# A small binder against the YgiT-type zinc finger domain: interface review

The target is the YgiT-type zinc finger domain-containing protein from Actinomycetota.

Target sequence: MCPQCAAPLAPAPAPGDECTVGTVAAVVEQRPRWRCRHGHDAGPVLTAARVHDEVVALVAMARRRRLRGDDRCANCGAALTMPARRTVWPLTLTDPDGTVAVTLTLDLPATRCPDCGRDQVPARSVDDVLTTTERLFADG

Starting binder sequence: SLERIRDYWALFDEDDAGNEYLYIRRPDGTIAVRRLDEATGEYPSYGVTDAERARAEARLREALAQ

The predicted pose of the binder on its target:
Amino acid sequence: MCPQCAAPLAPAPAPGDECTVGTVAAVVEQRPRWRCRHGHDAGPVLTAARVHDEVVALVAMARRRRLRGDDRCANCGAALTMPARRTVWPLTLTDPDGTVAVTLTLDLPATRCPDCGRDQVPARSVDDVLTTTERLFADG
Amino acid sequence: SLERIRDYWALFDEDDAGNEYLYIRRPDGTIAVRRLDEATGEYPSYGVTDAERARAEARLREALAQ
């Protein structure tokens, strides 16, 4: 409910943004806002807390892969001998009720595993993902 | 296996049937439970049973007590 007038809130589109940290470029396609029918702005639909749920899971997976080092595929153990290349990962972000879905696009270096075909991201780039998303969603 | 990520805690676990899980404890004390989807290699957050959630709470509590 709108804090100014108590009318119901609905998501309204608002411009996206982009941020680059180290080798990671992050783009969010839009940052919808809660608005009432009177046009009052009640804050972001996608909060830092919600984004952190998805990003923390991604980071935890990447840090598990670090137990094998960056020279081995975390999925199958094959040697990763090719240099990393620019790779784009889409991450779907939703509000708690599933009302809005927004794509966060991460452009980062990865090595494609020759045996299983899965991308392996260097540990440093995973840490940069945390920083870019904190900057993009710095709403507290 | 227990790692701190900012103000979150993360723990990977495996049950007797071989299912692999990722447990996340949020700063407010609530948890998220994700189970490995072998077909995709990802840990989606859906399809987790009450028994799996109860196991996650016990394992996180045990790991954090150490």
């Amino acid at each position: 409910m709108c804090p100014q007038c108590a009318a119901p809130l609905a998501p309204a589109p608002a411009p996206g943004d982009e941020c680059t940290v180290g080798t990671v470029a992050a783009v969010v396609e839009q940052r919808p806002r809660w608005r009432c029918r009177h046009g009052h702005d009640a804050g972001p639909v996608l909060t830092a807390a919600r984004v952190h749920d998805e990003v923390v899971a991604l980071v935890a997976m990447a840090r598990r892969r670090r137990l094998r080092g960056d020279d081995r595929c975390a999925n199958c153990g094959a040697a990763l001998t090719m240099p990393a290349r620019r790779t784009v990962w889409p991450l779907t972000l939703t509000d708690p009720d599933g009302t809005v879905a927004v794509t966060l696009t991460l452009d980062l270096p990865a090595t494609r595993c020759p045996d299983c075909g899965r991308d392996q991201v260097p540990a440093r780039s995973v840490d940069d993902v945390l920083t870019t998303t904190e900057r993009l969603f710095a709403d507290g | 296996s227990l790692e701190r990520i900012r103000d979150y805690w993360a723990l990977f676990d495996e049950d007797d049937a071989g299912n692999e899980y990722l447990y996340i404890r949020r700063p407010d004390g609530t948890i998220a439970v994700r189970r490995l989807d072998e077909a995709t290699g990802e840990y989606p957050s859906y399809g987790v049973t009450d028994a799996e959630r109860a196991r996650a709470e016990a394992r996180l509590r045990e790991a954090l007590a150490q």

Every structure and every binding effect described here is computed, the latter from a model's own judgement of the interface; nothing has been measured.

## The first two strands

Trial 1 makes the edit Ala10→Asn in the parent, meaning the best design so far, which here is the starting design. Ala10 sits on the binder's second strand and makes only slight contact with the target's helical Ala60. Following Ala10→Asn, the binder–target complex shows impaired binding in the model, so the parent stays. Asn10 rests more fully against Ala60, but the whole binder shifts: Glu3 and Arg4 lose their contacts with the target's Arg63, and Ile5 loses Val56. Perhaps the larger, polar side chain fits poorly beside a small nonpolar residue.

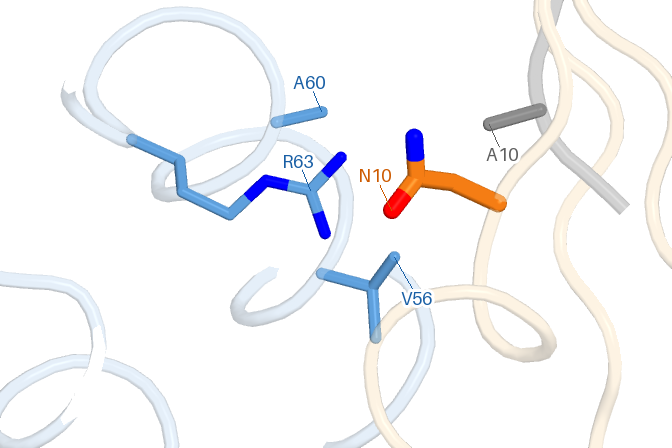
Ala10→Asn, with the old side chain in gray, the new one in orange and target residues Val56, Ala60 and Arg63 in blue. These views use one predicted model apiece and draw its polar contacts as dashes; the discussion ignores those that don't recur across predictions.

Trial 2 makes the edit Ile5→Lys on the first strand. In the parent, Ile5 lies against Val56, Val59, Ala60 and Leu130, a wholly nonpolar group on the target's helices. Ile5→Lys is predicted to make binding much weaker, and the parent is kept. The model finds no reliable placement for the variant, so its contacts can't be read. The likely reason is that a charged lysine is a poor match for a greasy patch that isoleucine fills well.

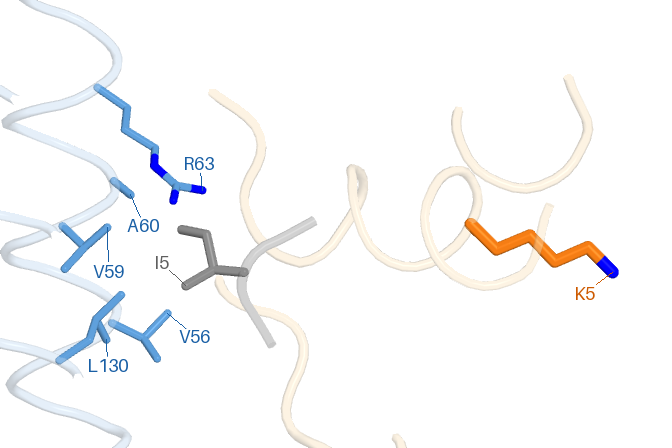
Ile5→Lys, laid onto the earlier design's pose, near target residues Val56, Val59, Ala60, Arg63 and Leu130.

Trial 3 combines two edits, Ala10→Leu and Gly41→Asn. Ala10 lightly touches Ala60, while Gly41, in a binder loop, lightly touches the target's Met61 and Arg118. It would seem, from the prediction, that the pair leaves affinity for the target lower, and the parent is unchanged. Both new residues gain contacts: Leu10 packs against Val56 and Ala60, and Asn41 hydrogen-bonds to Arg118 through both its backbone and its side chain. Meanwhile Ile5 gives up Val56 and Val59. That loss may outweigh the gains, but the trial can't say which edit is responsible.

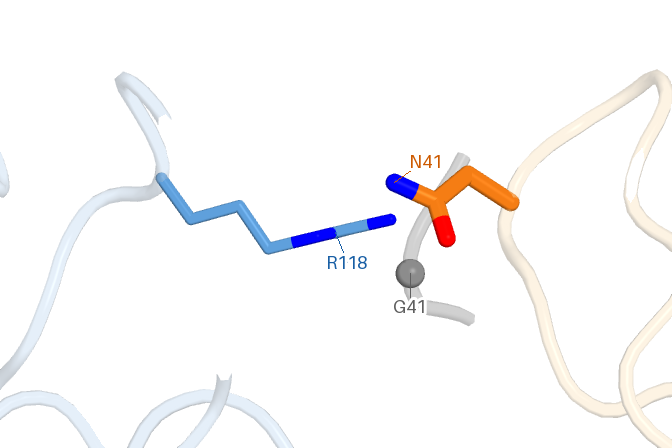
Gly41→Asn, one of the pair of edits, beside target residue Arg118.

Trial 4 makes the edit Phe12→Gln on the second strand. Phe12 packs against the target's Ala60, Met61 and Arg64. With Phe12→Gln, this binder is predicted to grip the target better, and the edited design becomes the parent. Gln12 keeps only Met61. Elsewhere, Leu22 now reaches Met61 and the backbone of Gly41 hydrogen-bonds to Arg118, while Glu3, Ile5 and Glu20 each lose a contact. A polar side chain may suit this arginine-rich edge better than an aromatic ring, though the contact changes are too mixed to prove it.

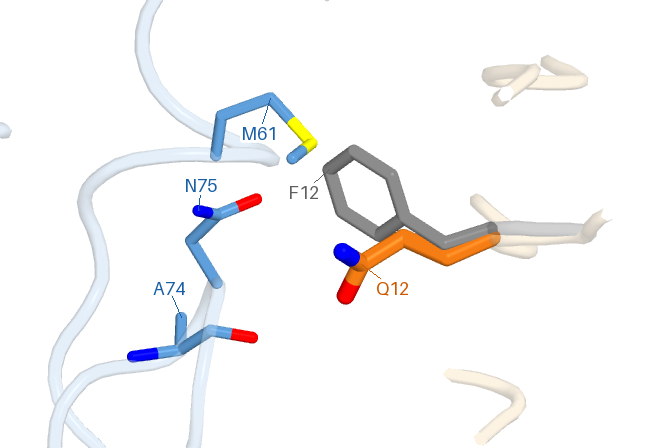
Phe12→Gln, with the old binder laid onto the new pose, near target residues Met61, Ala74 and Asn75.

## The fourth strand and its neighbors

Trial 5 makes the edit Arg34→Ile on the fourth strand. Arg34 forms a salt bridge with the target's Glu54 and packs against Ala57. If the binder undergoes Arg34→Ile, its complex with the target is predicted to form far less readily; the parent stands. No trustworthy position emerges for Ile34. Isoleucine has no charge with which to answer Glu54, and that is the probable cause.

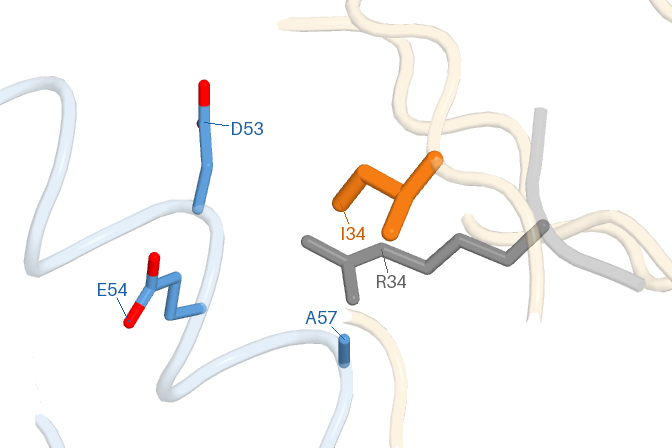
Arg34→Ile, near target residues Asp53, Glu54 and Ala57.

Trial 6 makes the edit Arg34→Met at the same position, where the parent still has arginine bridging to Glu54 and resting on Ala57. Given Arg34→Met, the model would expect binding that is greatly diminished, and the parent again carries on. The placement of Met34 is too uncertain to interpret. Methionine is long and flexible but uncharged, so the result fits the idea that length alone can't replace the positive charge.

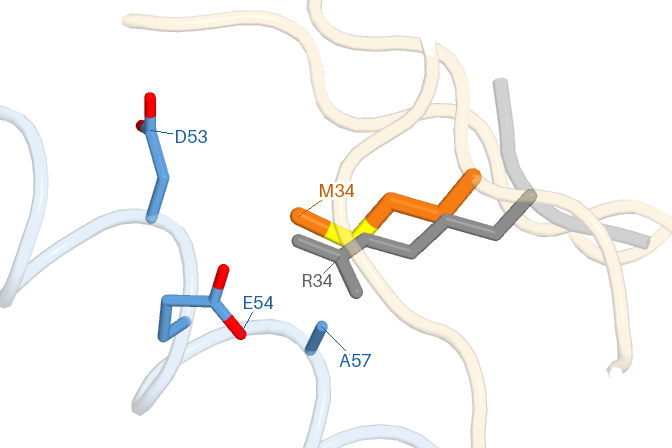
Arg34→Met in this parent, near target residues Asp53, Glu54 and Ala57.

Trial 7 makes the edit Ala32→Asn, also on the fourth strand. Ala32 has no lasting contact with the target. Following Ala32→Asn, the binder–target complex shows improved binding by the model's estimate, and Asn32 joins the parent. The new side chain only grazes the target's Asp53. A polar group near an acidic residue is a reasonable fit, but so light a contact doesn't really explain the gain.

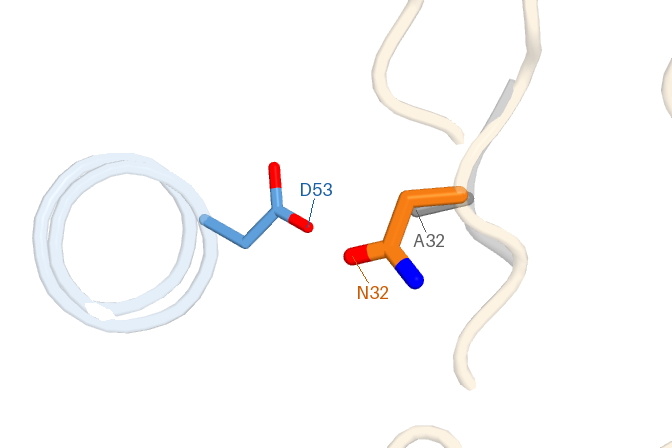
Ala32→Asn, near target residue Asp53.

Trial 8 combines Glu3→Thr on the first strand with Tyr23→Asn on the third. Glu3 forms a salt bridge with the target's Arg63, and Tyr23 has no steady contact. Together, Glu3→Thr and Tyr23→Asn are predicted to make binding stronger, and both enter the parent. Thr3 merely brushes Arg63, and Asn23 still contacts nothing steadily, while the binder's Arg26 now packs against Asp53. Losing an attraction between opposite charges would not normally help, so the contacts leave this result largely unexplained, and the two edits can't be separated.

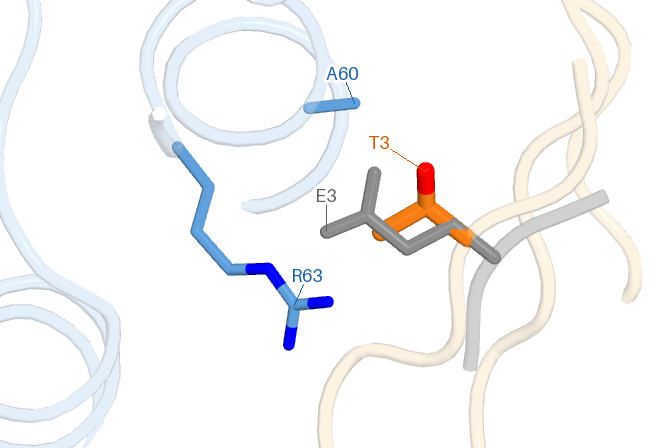
Glu3→Thr, one of the pair of edits, near target residues Ala60 and Arg63.

## The loop after strand four, and the first strand

Trial 9 makes the edit Tyr43→Phe in the loop beyond the fourth strand. Tyr43 packs against the target's Met61. It would seem that Tyr43→Phe leaves predicted affinity for the target about where it was, so the parent is retained. Phe43 holds the same contact with Met61, although Arg26 no longer packs against Asp53. The two side chains differ only by a hydroxyl, which apparently matters little here; the aromatic ring is what they share.

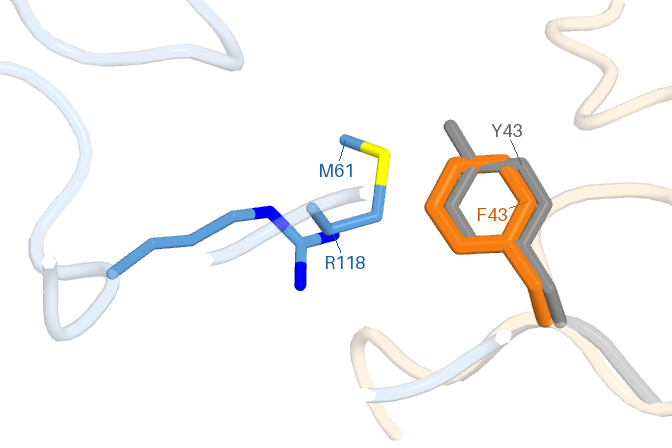
Tyr43→Phe, near target residues Met61 and Arg118.

Trial 10 makes the edit Thr3→Ser on the first strand, where Thr3 makes a faint contact with Arg63. With Thr3→Ser, this binder is predicted to grip the target about the same, and the parent keeps its threonine. Ser3 makes an equally faint contact. Both residues are small and carry a hydroxyl, so a similar result is unsurprising.

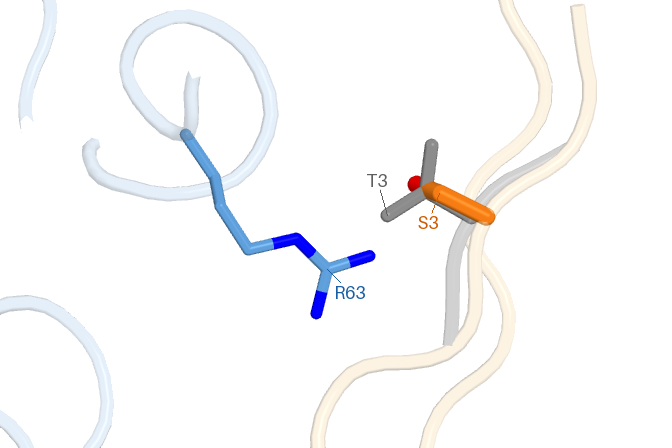
Thr3→Ser, near target residue Arg63.

Trial 11 makes the edit Arg6→Asn in the loop after the first strand. Arg6 is heavily engaged: it forms salt bridges with the target's Asp127 and Glu134, hydrogen-bonds to Thr131 and to the backbone of Asp127, and packs against Leu130. If the binder undergoes Arg6→Asn, its complex with the target is predicted to form less readily, and the parent remains. Asn6 keeps only the packing on Leu130. Asparagine is shorter and neutral, so it probably can't satisfy the two acidic residues.

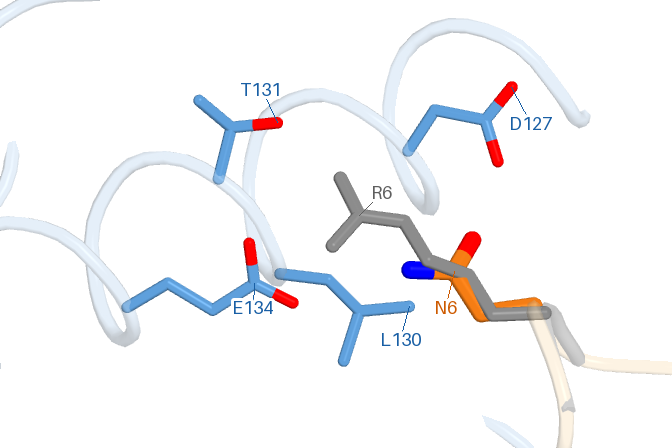
Arg6→Asn, near target residues Asp127, Leu130, Thr131 and Glu134.

Trial 12 makes the edit Ser45→Tyr, in the same loop as Tyr43. Ser45 lightly touches Glu54. Given Ser45→Tyr, the model would expect binding that is diminished, and the parent keeps its serine. Yet Tyr45 gains contacts, packing against Arg50 and Asp53 and hydrogen-bonding to Asp53. Around it, the binder's Arg34 comes close to the target's Arg50. Two positive charges side by side may offset the gains, though this is only a partial account.

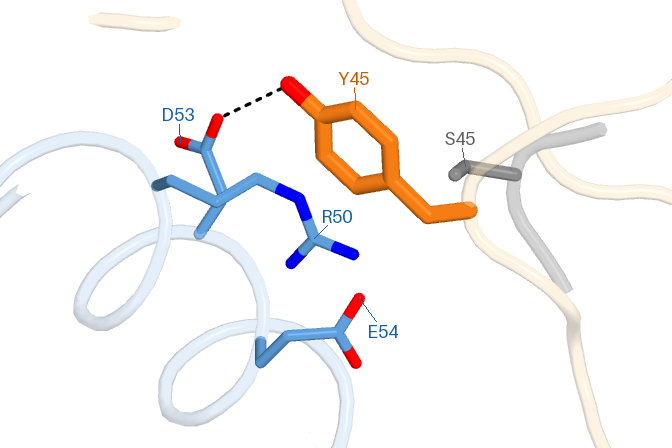
Ser45→Tyr, near target residues Arg50, Asp53 and Glu54.

## Positions 34, 43 and 12

Trial 13 makes the edit Arg34→Met, now in a parent that also carries Thr3, Asn23 and Asn32. Arg34 still bridges to Glu54 and packs on Ala57. Following Arg34→Met, the binder–target complex shows severely impaired binding in the prediction, so the parent holds. This time Met34 can be placed: it keeps Ala57 but loses the salt bridge. New hydrogen bonds from Asn32 to Asp53 and from Ser45 to Arg50 evidently don't compensate. The missing charge is again the likeliest reason.

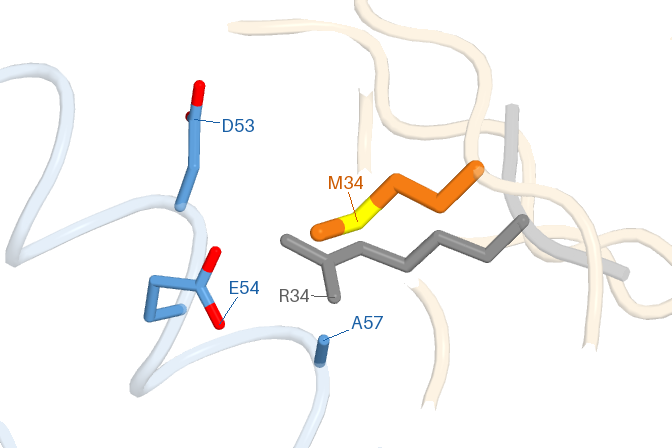
Arg34→Met in the later parent, near target residues Asp53, Glu54 and Ala57.

Trial 14 makes the edit Tyr43→Ala, removing the ring that packs on Met61. Tyr43→Ala is predicted to make binding weaker, and the parent keeps its tyrosine. Ala43 has no steady contact. The binder's Leu36 moves onto Met61, but Gly41 loses its backbone hydrogen bond to Arg118, and Arg26 its packing on Asp53. Alanine is probably too small to cover Met61.

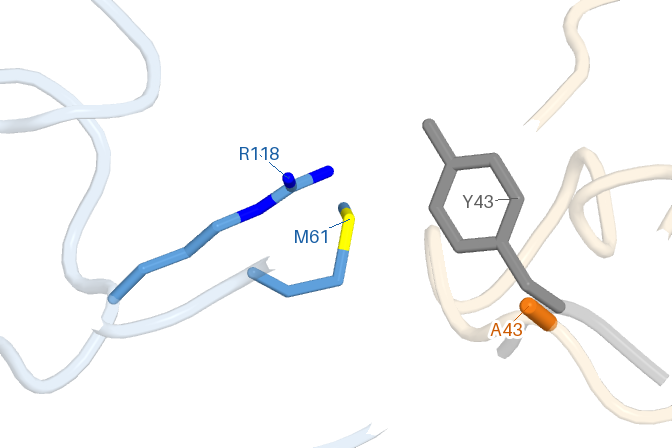
Tyr43→Ala, near target residues Met61 and Arg118.

Trial 15 combines Gln12→Val with Arg34→Lys. Gln12 packs against Met61 and hydrogen-bonds to Arg65, and Arg34 has its usual contacts with Glu54 and Ala57. It would seem that the pair leaves predicted affinity for the target much lower, and the parent is unchanged. Val12 barely meets Met61 and, being nonpolar, can't replace the hydrogen bond. Lys34 retains both of arginine's contacts, so the contacts point toward position 12, but the edits were not tested apart.

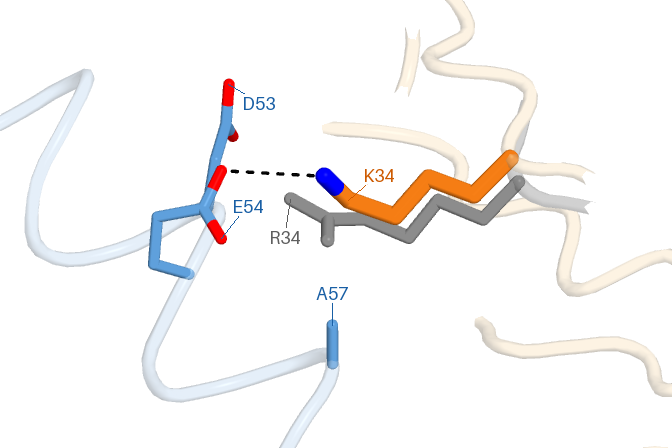
Arg34→Lys, one of the pair of edits, near target residues Asp53, Glu54 and Ala57.

Trial 16 makes the edit Gln12→Phe, at the position where glutamine touches Met61 and Arg65. With Gln12→Phe, this binder is predicted to grip the target worse, and the parent stays. Phe12 packs against Ala60, Met61 and Arg64, but the hydrogen bond to Arg65 goes, as do Leu22's contact with Met61 and Gly41's with Arg118. More packing at this position evidently doesn't make up for what a polar side chain provides.

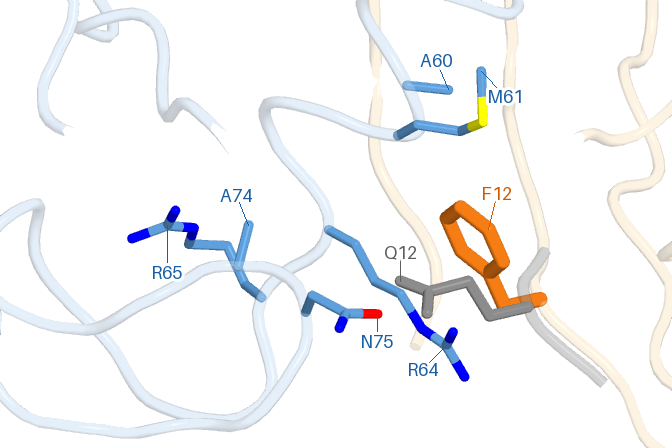
Gln12→Phe, near target residues Ala60, Met61, Arg64, Arg65, Ala74 and Asn75.

## The final design

The best design overall is the parent that emerged from trial 8. It carries Glu3→Thr, Phe12→Gln, Tyr23→Asn and Ala32→Asn, and its predicted binding is far stronger than that of the starting design.

Final binder sequence: SLTRIRDYWALQDEDDAGNEYLNIRRPDGTINVRRLDEATGEYPSYGVTDAERARAEARLREALAQ

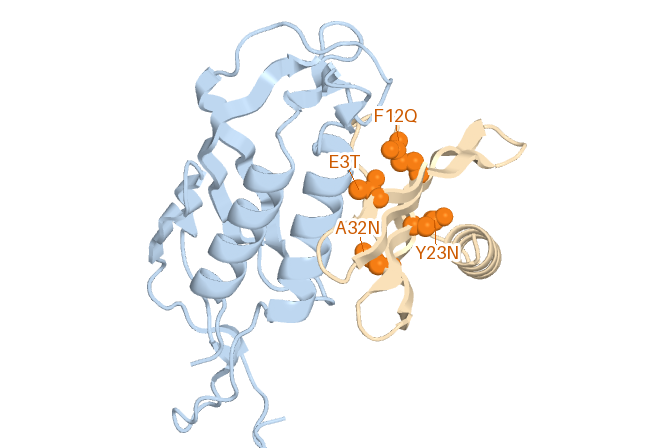
The whole final complex, with the target in pale blue, the binder in pale orange and the side chains that differ from the start as orange spheres.

## What this target wants from a binder

The predictions favor a nonpolar center with charged contacts around it. At the center, Ile5, Leu22 and Ile24 cover the target's Val56, Ala57, Val59, Ala60 and Met61. Only Ile5 was tested, and lysine there is predicted to be very costly, so a nonpolar side chain is the safer choice.

Around the center, the target's acidic residues call for arginine. Arg34 answers Glu54, and neutral replacements are predicted to be severely damaging; lysine remains unresolved, because it was tried only alongside another edit. Arg6 answers Asp127 and Glu134, and asparagine is a poor substitute. Arg26 pairs with Asp53 but was never varied.

Position 43 favors an aromatic ring over Met61: tyrosine and phenylalanine are predicted to be equivalent, and alanine worse. Position 12 favors glutamine over phenylalanine in both backgrounds tested, while valine looks unpromising but was not isolated. Position 3 tolerates threonine or serine, and asparagine at position 32 is predicted to help, for reasons the contacts leave unclear.

What to avoid, on these predictions, is bulk at position 10, where asparagine is unfavorable and leucine doubtful, and tyrosine at position 45. Both positions carry a wider lesson: a new contact is worth little if the rest of the interface has to shift to make it.